Scientist: The target is an HTH merR-type domain-containing protein: MVRRGTGMTIKEVSEQLEITQDTLRYYEKVGMIPPVTRTERGIRDYQEEDLEWVKLATCMRNAGLPVKVMIDYLNLYQQGNSTIQARCKLLKEQREKLLEQRKQIEETLERLNYKIARYEVAVETGKLTWDKE

The starting binder is a nanobody, numbered sequentially along its chain: QVKLQQSGGGLVQPGGSLRLSCAASESISPSSVLGWYRQAPGNQRELVATITYDGNTNYADSVKGRFTISRDNAKNTVYLQMNNLEPGDTAVYYCNLRRLRAFPSPREYWGQGTQVTVSS

The predicted pose of the binder on its target:
């Protein structure tokens, strides 16, 4: 007797998370997430655990983590506790890259704020001026 | 609650072979990793081998080329084929299921243990 799936179909996940079905298949195929739960007939049947992995993968990709890093992380995680140090090192390297990106954004924002301040004065005076630049 | 029932093991001469089996009481999710560990008297439990749902394996250096892990997903069973056994392989062997989650920490389940003794 075939049981109905208890989770979500790939189409339902795609609609709910606003991720294409091709992207969801890609995540699994390349090993960014573990294999997804299937029904007895082999149809993807995303359980809560599967959705957690999809959401993590999407979040990390949106933050700019490389696909290879995510594949390497999962592979190490699947090997068990012997790889905890390697996993920690991998994550620290990615943190440093994100901190550098944040620094660049902060520097750009400072330059933009200076220009905005000059224009706020110019709106009142009708004349745009710069300091010694 | 997943229960892991082991079978196999026993006494064997050096150079011999044994096959260990471990069956889960319920269907195992594809995100789960199955494995074998062993513990000799006075030592810590050590990894022997792991296998993912889609067949990716990892082995301890001490058993590479001699041991083969495999799984039958339809029977929810993992196997360890042990060839060219050495006295240093003498230990209690435990099967292990790690149910991986993005959050929280993985859940682990252990079999009851099976003695393997290699002696002349």
């Amino acid at each position: 007797m075939v049981r109905r799936g208890t989770g979500m179909t790939i189409k339902e996940v795609s609609e709910q998370l606003e991720i294409t079905q091709d992207t969801l298949r890609y995540y699994e195929k390349v090993g960014m997430i573990p294999p997804v739960t299937r029904t007895e007939r082999g149809i993807r049947d995303y359980q809560e655990e599967d959705l957690e992995w999809v959401k993590l993968a999407t979040c990390m990709r949106n933050a700019g983590l490389p696909v290879k890093v995510m594949i390497d992380y999962l592979n190490l995680y699947q090997q068990g506790n012997s790889t905890i140090q390697a996993r920690c090192k991998l994550l620290k390297e990615q943190r440093e890259k994100l901190l550098e990106q944040r620094k660049q954004i902060e520097e750009t924002l400072e330059r933009l704020n200076y220009k905005i301040a000059r224009y706020e004065v110019a709106v009142e005076t009708g004349k745009l001026t710069w300091d010694k630049e | 609650q997943v229960k892991l029932q082991q079978s196999g093991g026993g006494l064997v001469q050096p150079g011999g072979s044994l096959r260990l089996s471990c069956a889960a009481s319920e269907s195992i999710s594809p995100s789960s990793v199955l494995g074998w560990y062993r513990q000799a008297p006075g030592n810590q439990r050590e990894l022997v081998a792991t296998i993912t749902y889609d067949g990716n394996t990892n082995y301890a250096d001490s058993v590479k080329g001699r041991f083969t892990i495999s799984r039958d997903n339809a029977k929810n069973t993992v196997y360890l084929q042990m060839n060219n056994l050495e006295p240093g392989d003498t230990a209690v062997y435990y099967c292990n299921l790690r149910r991986l989650r993005a959050f929280p920490s993985p859940r682990e389940y252990w079999g009851q243990g099976t003695q393997v003794t290699v002696s002349s």

Colleague: All structures and outcomes here are computational predictions, and none comes from an experiment.

Scientist: Does S105P strengthen the binder's hold on the target?

Colleague: Yes, predicted binding strengthens, and this design becomes the parent for further mutations. In the binder's CDR3, S105 has no lasting contact, and proline only grazes target Y77. Contacts explain little here, though proline may stiffen the loop in a useful shape.

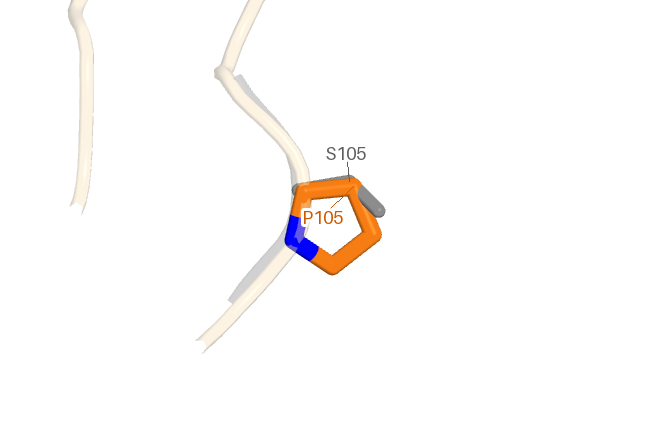
Binder mutation S105P is shown with the old side chain gray and the new one orange; target residues, blue in close-ups, are too distant to appear. Dashes in these pictures mark polar contacts in a single prediction; a bond that most other predictions lack is treated as absent in the text.

Scientist: Does N58Y/L100Y disrupt association with the target?

Colleague: Yes, modelled association is severely disrupted, so the parent stays. Binder N58 in CDR2 brushes target Q79, while L100 in CDR3 rests against target Y77 and Q78. With both tyrosines, the binder cannot be placed reliably. An aromatic ring may be too bulky at 100, but either mutation could be responsible.

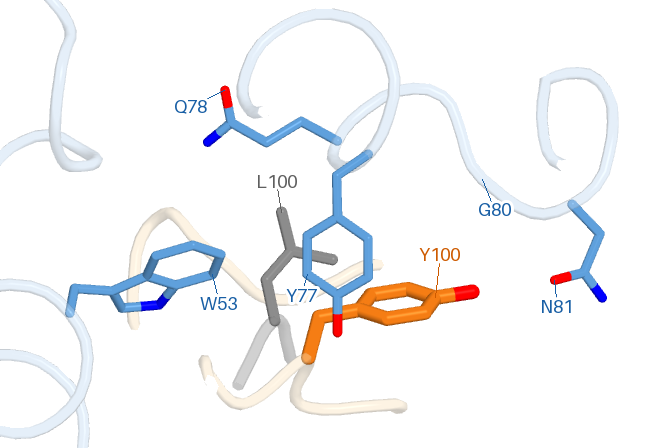
Binder mutation L100Y is shown with target W53, Y77, Q78, G80 and N81.

Scientist: Could D54E/L100M give a tighter hold?

Colleague: Yes, a tighter hold is predicted, and both are kept. The longer glutamate in CDR2 lies against target P35, which aspartate only skims. Methionine preserves leucine's packing with target Y77 and Q78, and its backbone hydrogen-bonds to target W53. Binder R98 also gains a hydrogen bond to the target's Q78 backbone. Extra reach and flexibility may both help.

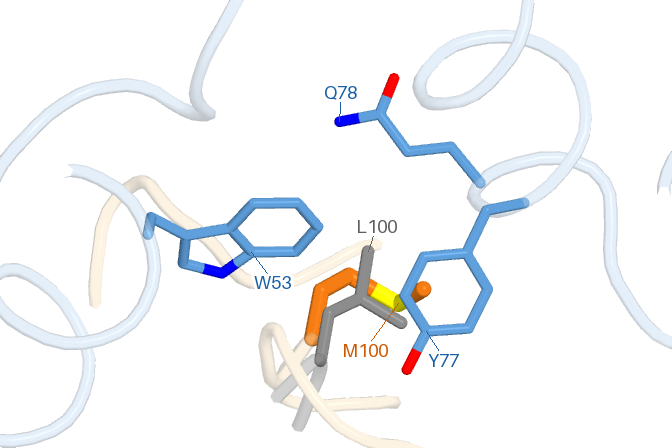
Binder mutation L100M is shown with target W53, Y77 and Q78.

Scientist: Briefly, what does S31R/R107Y do to binding?

Colleague: It improves predicted binding, and both join the parent. In CDR1, serine touches only target P34. Arginine keeps that contact, packs against target E49, hydrogen-bonds to T37 and forms salt bridges with E49 and D50. In CDR3, R107Y trades a salt bridge with target E49 for a faint contact, and binder R101 loses its contacts with target E49 and E52. Placing a positive charge by the acidic pair plausibly outweighs those losses, though this design cannot separate the mutations.

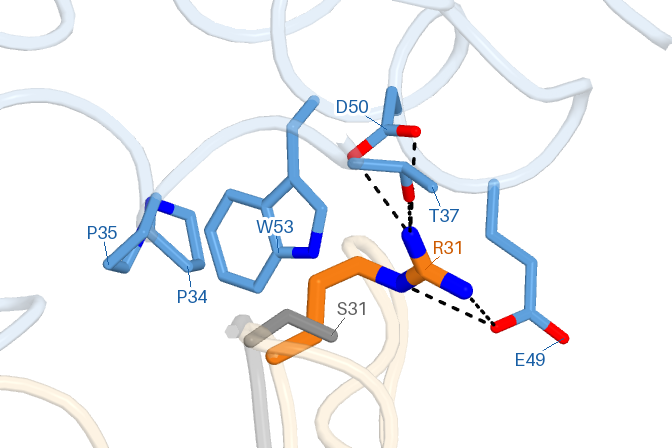
Binder mutation S31R is shown with target P34, T37, E49 and D50 among its neighbours.

Scientist: Is S29K/Y53F expected to enhance or reduce affinity?

Colleague: It is expected to reduce it sharply, so neither is kept. Binder S29 in CDR1 has no stable contact, while Y53 in CDR2 leans on target P35. The variant adds a charge and removes a hydroxyl, but yields no dependable binding geometry to show which matters.

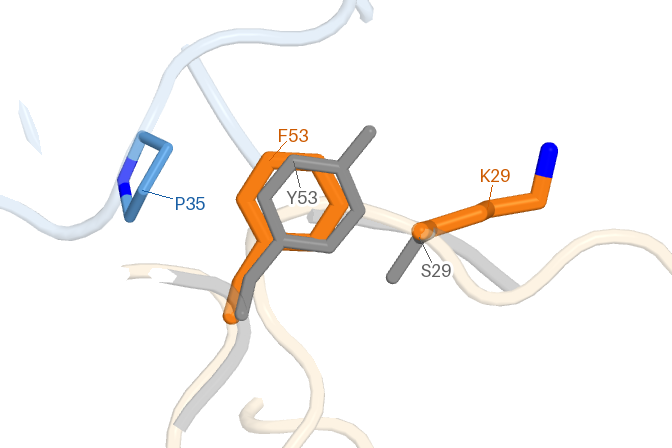
Binder mutations S29K/Y53F are laid onto the parent's pose, with target P35 drawn.

Scientist: Relative to the parent, is R31F/F103L a tighter or a looser binder?

Colleague: Far looser in the prediction, and it is dropped. Binder F103 in CDR3 only brushes target L56 and Y77, whereas R31 makes salt bridges and a hydrogen bond that phenylalanine cannot supply. That makes R31F the likelier cause, although no trustworthy complex emerges to check.

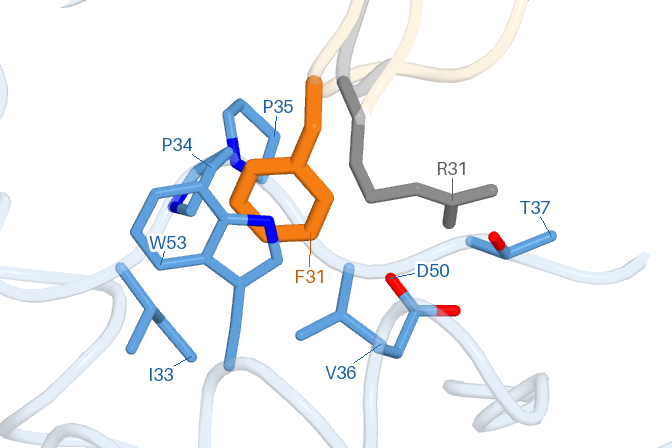
Binder mutation R31F is overlaid on the parent's pose near target P34, T37, D50 and W53.

Scientist: Does S29K/P104S strengthen binding?

Colleague: No, computed binding gets weaker, and the parent stands. Lysine gains just a glancing contact with target T37. In CDR3, P104 packs against target Y77, while serine makes a backbone hydrogen bond to it. Binder R101 and F103 gain packing with target E49 and E52, respectively, so the contacts do not readily explain the decline.

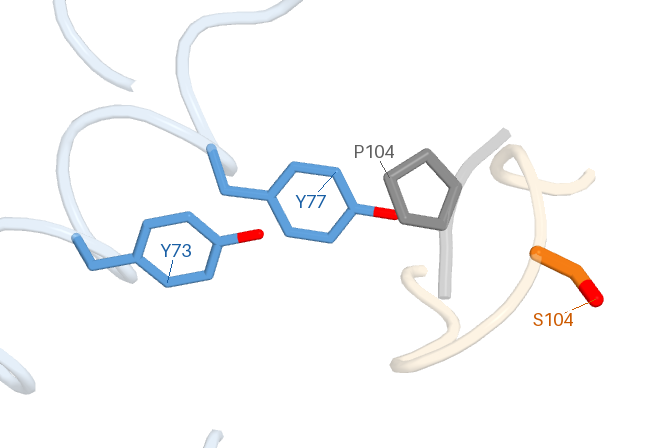
Binder mutation P104S is shown with target Y73 and Y77.

Scientist: Does R99D/P104S disrupt association?

Colleague: No, predicted association improves, and both carry forward. Binder R99 in CDR3 packs and forms a salt bridge with target E49, whereas aspartate has no persistent contact. S104 again makes its backbone bond to target Y77, and binder F103 and P106 gain packing with target E52 and Y77. Since P104S appears in both a loss and a gain, its partner seems to matter. Perhaps R99 is dispensable once binder R31 engages the same glutamate.

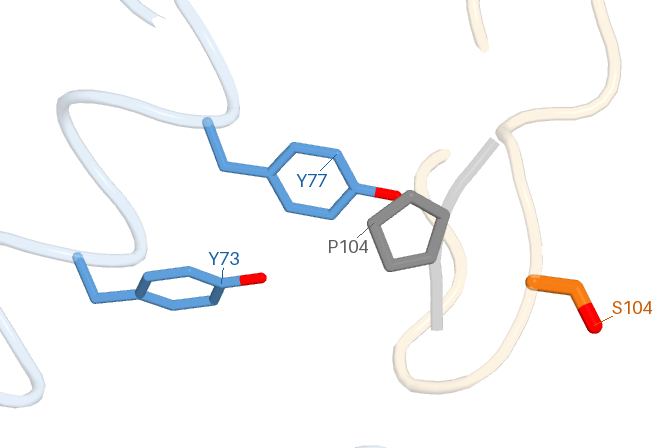
Binder mutation P104S appears beside target Y73 and Y77.

Scientist: Could Y53F/P106S tighten the hold?

Colleague: No, the modelled hold is looser, so both are discarded. Phenylalanine still meets target P35. In CDR3, serine replaces proline's packing against target Y77 with a hydrogen bond, while binder S104 loses its own bond to that residue. New polar contacts from binder R98, R101 and A102 apparently do not compensate. Proline may support the loop's shape, but Y53F could also contribute.

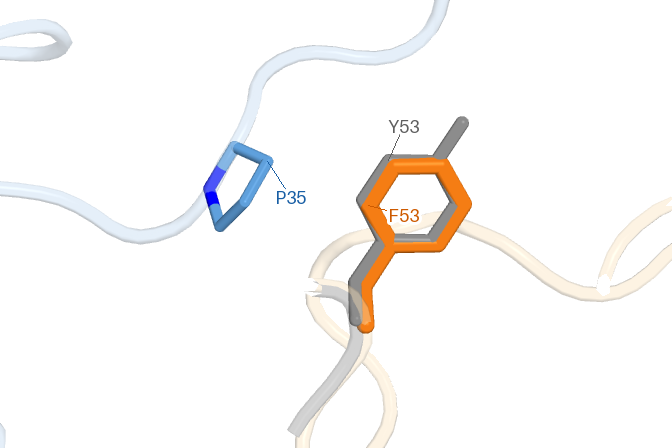
Binder mutation Y53F is shown with target P35.

Scientist: In short, how does R31N affect binding?

Colleague: It greatly impairs predicted binding, so arginine stays. Asparagine still touches target P34 and hydrogen-bonds to D50 and W53, but both salt bridges and the bond to target T37 disappear. Binder D99 now sits near the like-charged target E49, and binder M100 loses packing with target Q78, although binder R101 regains its salt bridge to target E52. This single mutation isolates arginine's importance and suggests that the acidic patch needs a long, positive side chain.

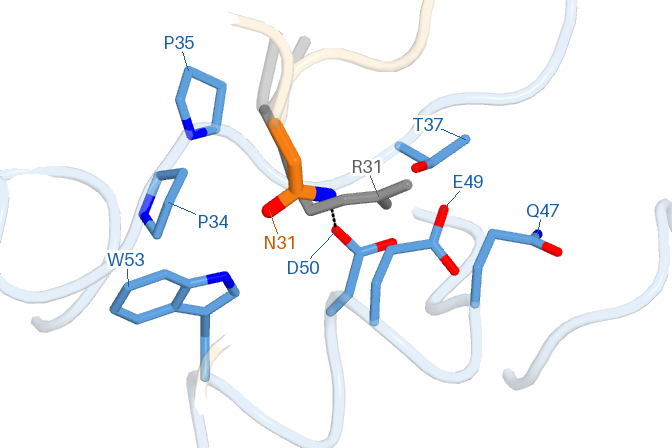
Binder mutation R31N is shown with neighbours including target P34, T37, E49, D50 and W53.

Scientist: Should we expect E54D/A102G to raise or lower affinity?

Colleague: Lower affinity is expected, and the parent is unchanged. Both mutations shorten side chains. Aspartate hardly reaches target P35, and glycine only skims target E52, W53 and L56, the helical surface where CDR3's alanine nestles. Binder P106 also loses target Y77, while binder F103 picks up target K55. Reduced packing at either mutated site could explain the result.

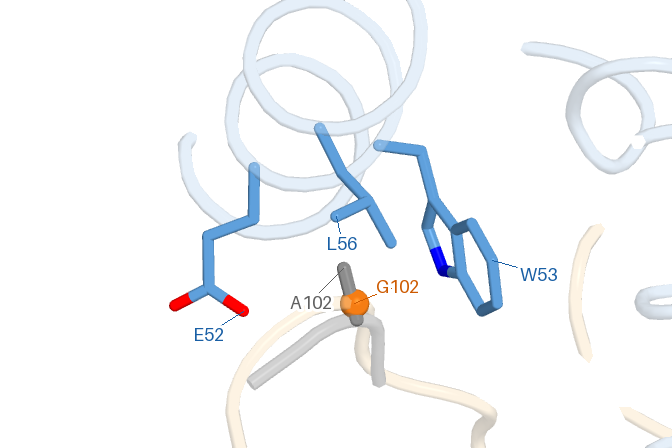
Binder mutation A102G is shown with target E52, W53 and L56.

Scientist: Does V33Q/A102H bind more tightly or more loosely than the parent?

Colleague: Much more loosely, by prediction, so it is set aside. Binder V33 in CDR1 sits against target Q78, and A102 fits against the helix. The variant has no reliable docked arrangement. Histidine may crowd the helix, or polar glutamine may suit valine's site poorly.

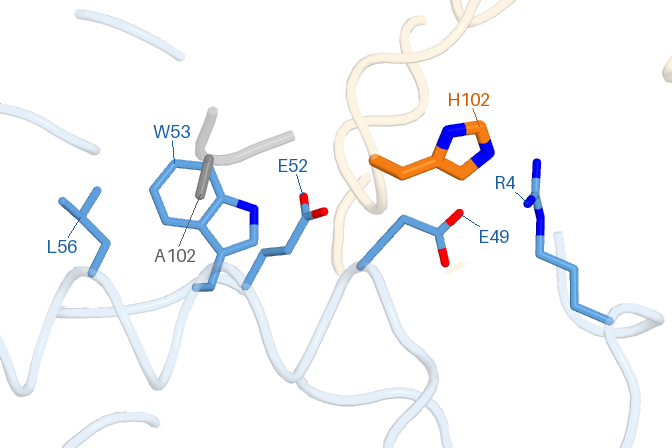
Binder mutation A102H is laid onto the parent's pose near target E49, E52, W53 and L56.

Scientist: Does R98K strengthen the binder's grip?

Colleague: No, predicted binding weakens, and R98 is retained. This CDR3 arginine hydrogen-bonds to the backbone of target Q78, while lysine finds no steady partner. Both are positive, so arginine's reach and hydrogen-bonding geometry probably matter beyond its charge.

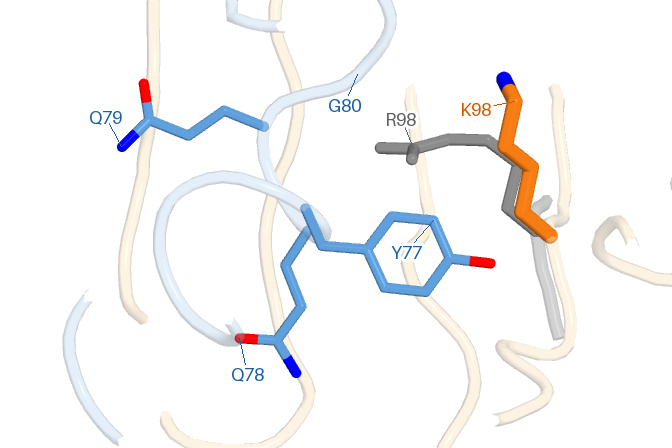
Binder mutation R98K is shown with target Y77, Q78, Q79 and G80.

Scientist: Does V33A/A102R interfere with association?

Colleague: Yes, computed association suffers badly, and neither is adopted. No convincing complex is predicted. Alanine may fall short of target Q78, which valine reaches, while arginine may be too large for the spot against target E52, W53 and L56, despite the negative charge there.

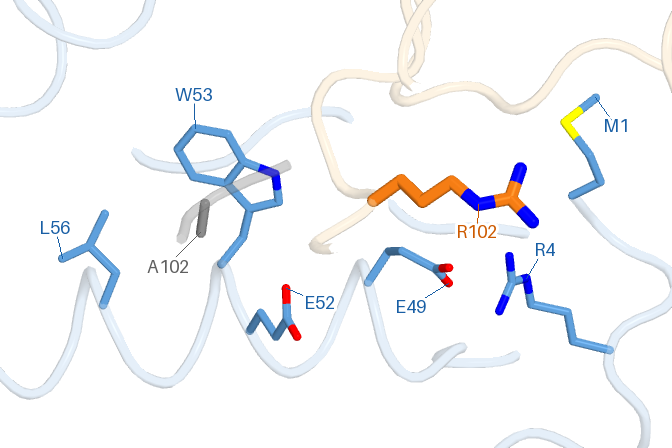
Binder mutation A102R is overlaid on the parent's pose near target R4, E49, E52, W53 and L56.

Scientist: Could I28M/F103L give a firmer hold?

Colleague: No, a looser hold is predicted, so the parent remains. Neither residue at CDR1 position 28 contacts the target consistently. Binder F103 spans target E52 and L56, but leucine meets only L56, and binder Y53 loses target P35. The ring's broader surface may be useful, though an indirect effect of I28M is possible.

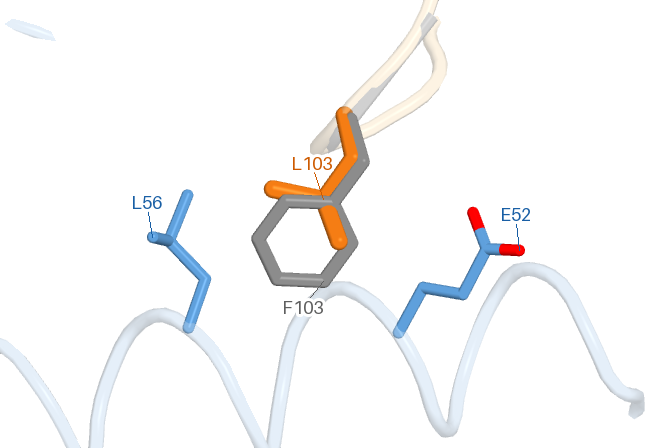
Binder mutation F103L is shown with target E52 and L56.

Scientist: Briefly, F103I/P106Q and binding?

Colleague: The pair strongly impairs modelled binding and is not kept. It replaces the ring against target E52 and L56 and the proline against target Y77. Altering both may unsettle CDR3, but the variant's placement is too uncertain to read new contacts.

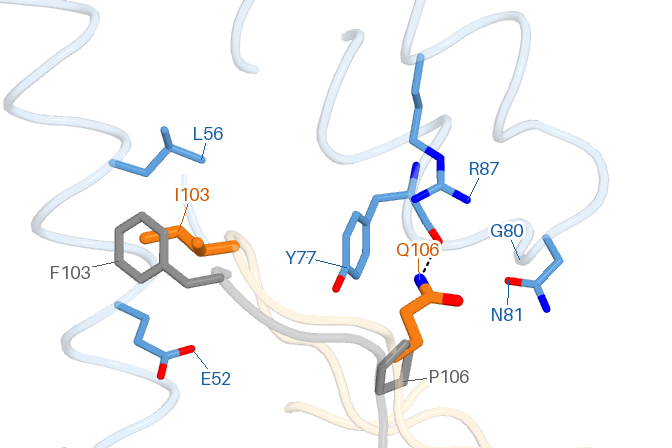
Binder mutations F103I/P106Q are shown with target E52, L56, Y77, G80, N81 and R87.

Scientist: Is V33N/P105I expected to enhance or reduce affinity?

Colleague: A large reduction is expected, so both are rejected. Asparagine exchanges valine's packing against target Q78 for a hydrogen bond to its backbone, while binder R98 loses its bond there. Isoleucine gives up proline's light touch on target Y77, and binder R101 regains a salt bridge with target E52. Displacing R98 or loosening CDR3 could account for the drop.

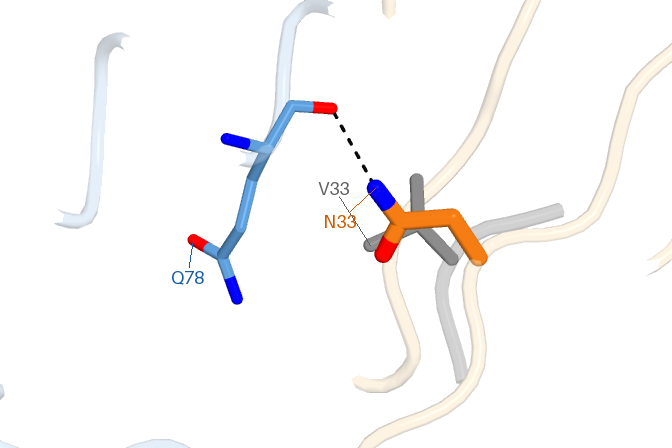
Binder mutation V33N is shown with target Q78.

Scientist: Which design is best overall?

Colleague: The one carrying S31R/D54E/R99D/L100M/P104S/S105P/R107Y. It has a confidently modelled interface and is predicted to bind far better than the start.

Its sequence is: QVKLQQSGGGLVQPGGSLRLSCAASESISPRSVLGWYRQAPGNQRELVATITYEGNTNYADSVKGRFTISRDNAKNTVYLQMNNLEPGDTAVYYCNLRDMRAFSPPYEYWGQGTQVTVSS

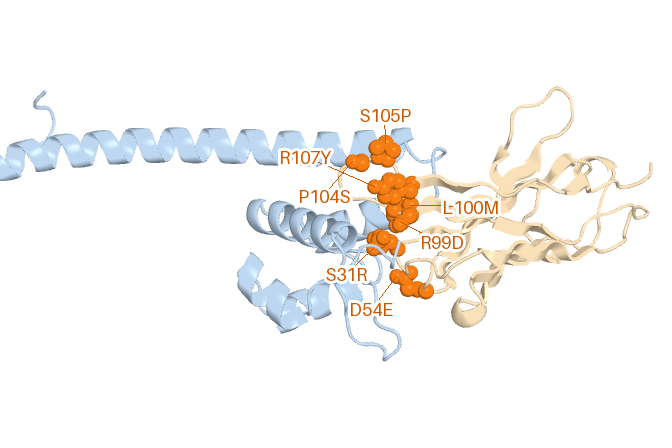
The final complex shows the target in pale blue and the binder in pale orange, with side chains that differ from the start as orange spheres.

Scientist: What does this target want from a binder?

Colleague: The predictions most clearly favor two binder arginines, each supported by a single mutation: R31 for the target's acidic E49 and D50, and R98 for the target's Q78 backbone.

The other preferences rest on contacts and paired mutations, so they are less certain. Binder P30, Y53 and the long E54 cover target P35. Compact, nonpolar V33 and flexible M100 in the binder meet target Q78. Target Y77 takes packing from binder M100 and P106, plus backbone hydrogen bonds from binder R101 and S104, with P105 perhaps bracing that loop. The target helix bearing E52, W53 and L56 appears to suit a small alanine at binder position 102 beside an aromatic ring at 103.

The predictions argue against replacing either key arginine, swapping out binder V33, Y53, F103 or P106, shrinking or enlarging A102, or introducing lysine at 29 or tyrosine at 100. They favor preserving close packing and well-placed charge over simply adding polar contacts.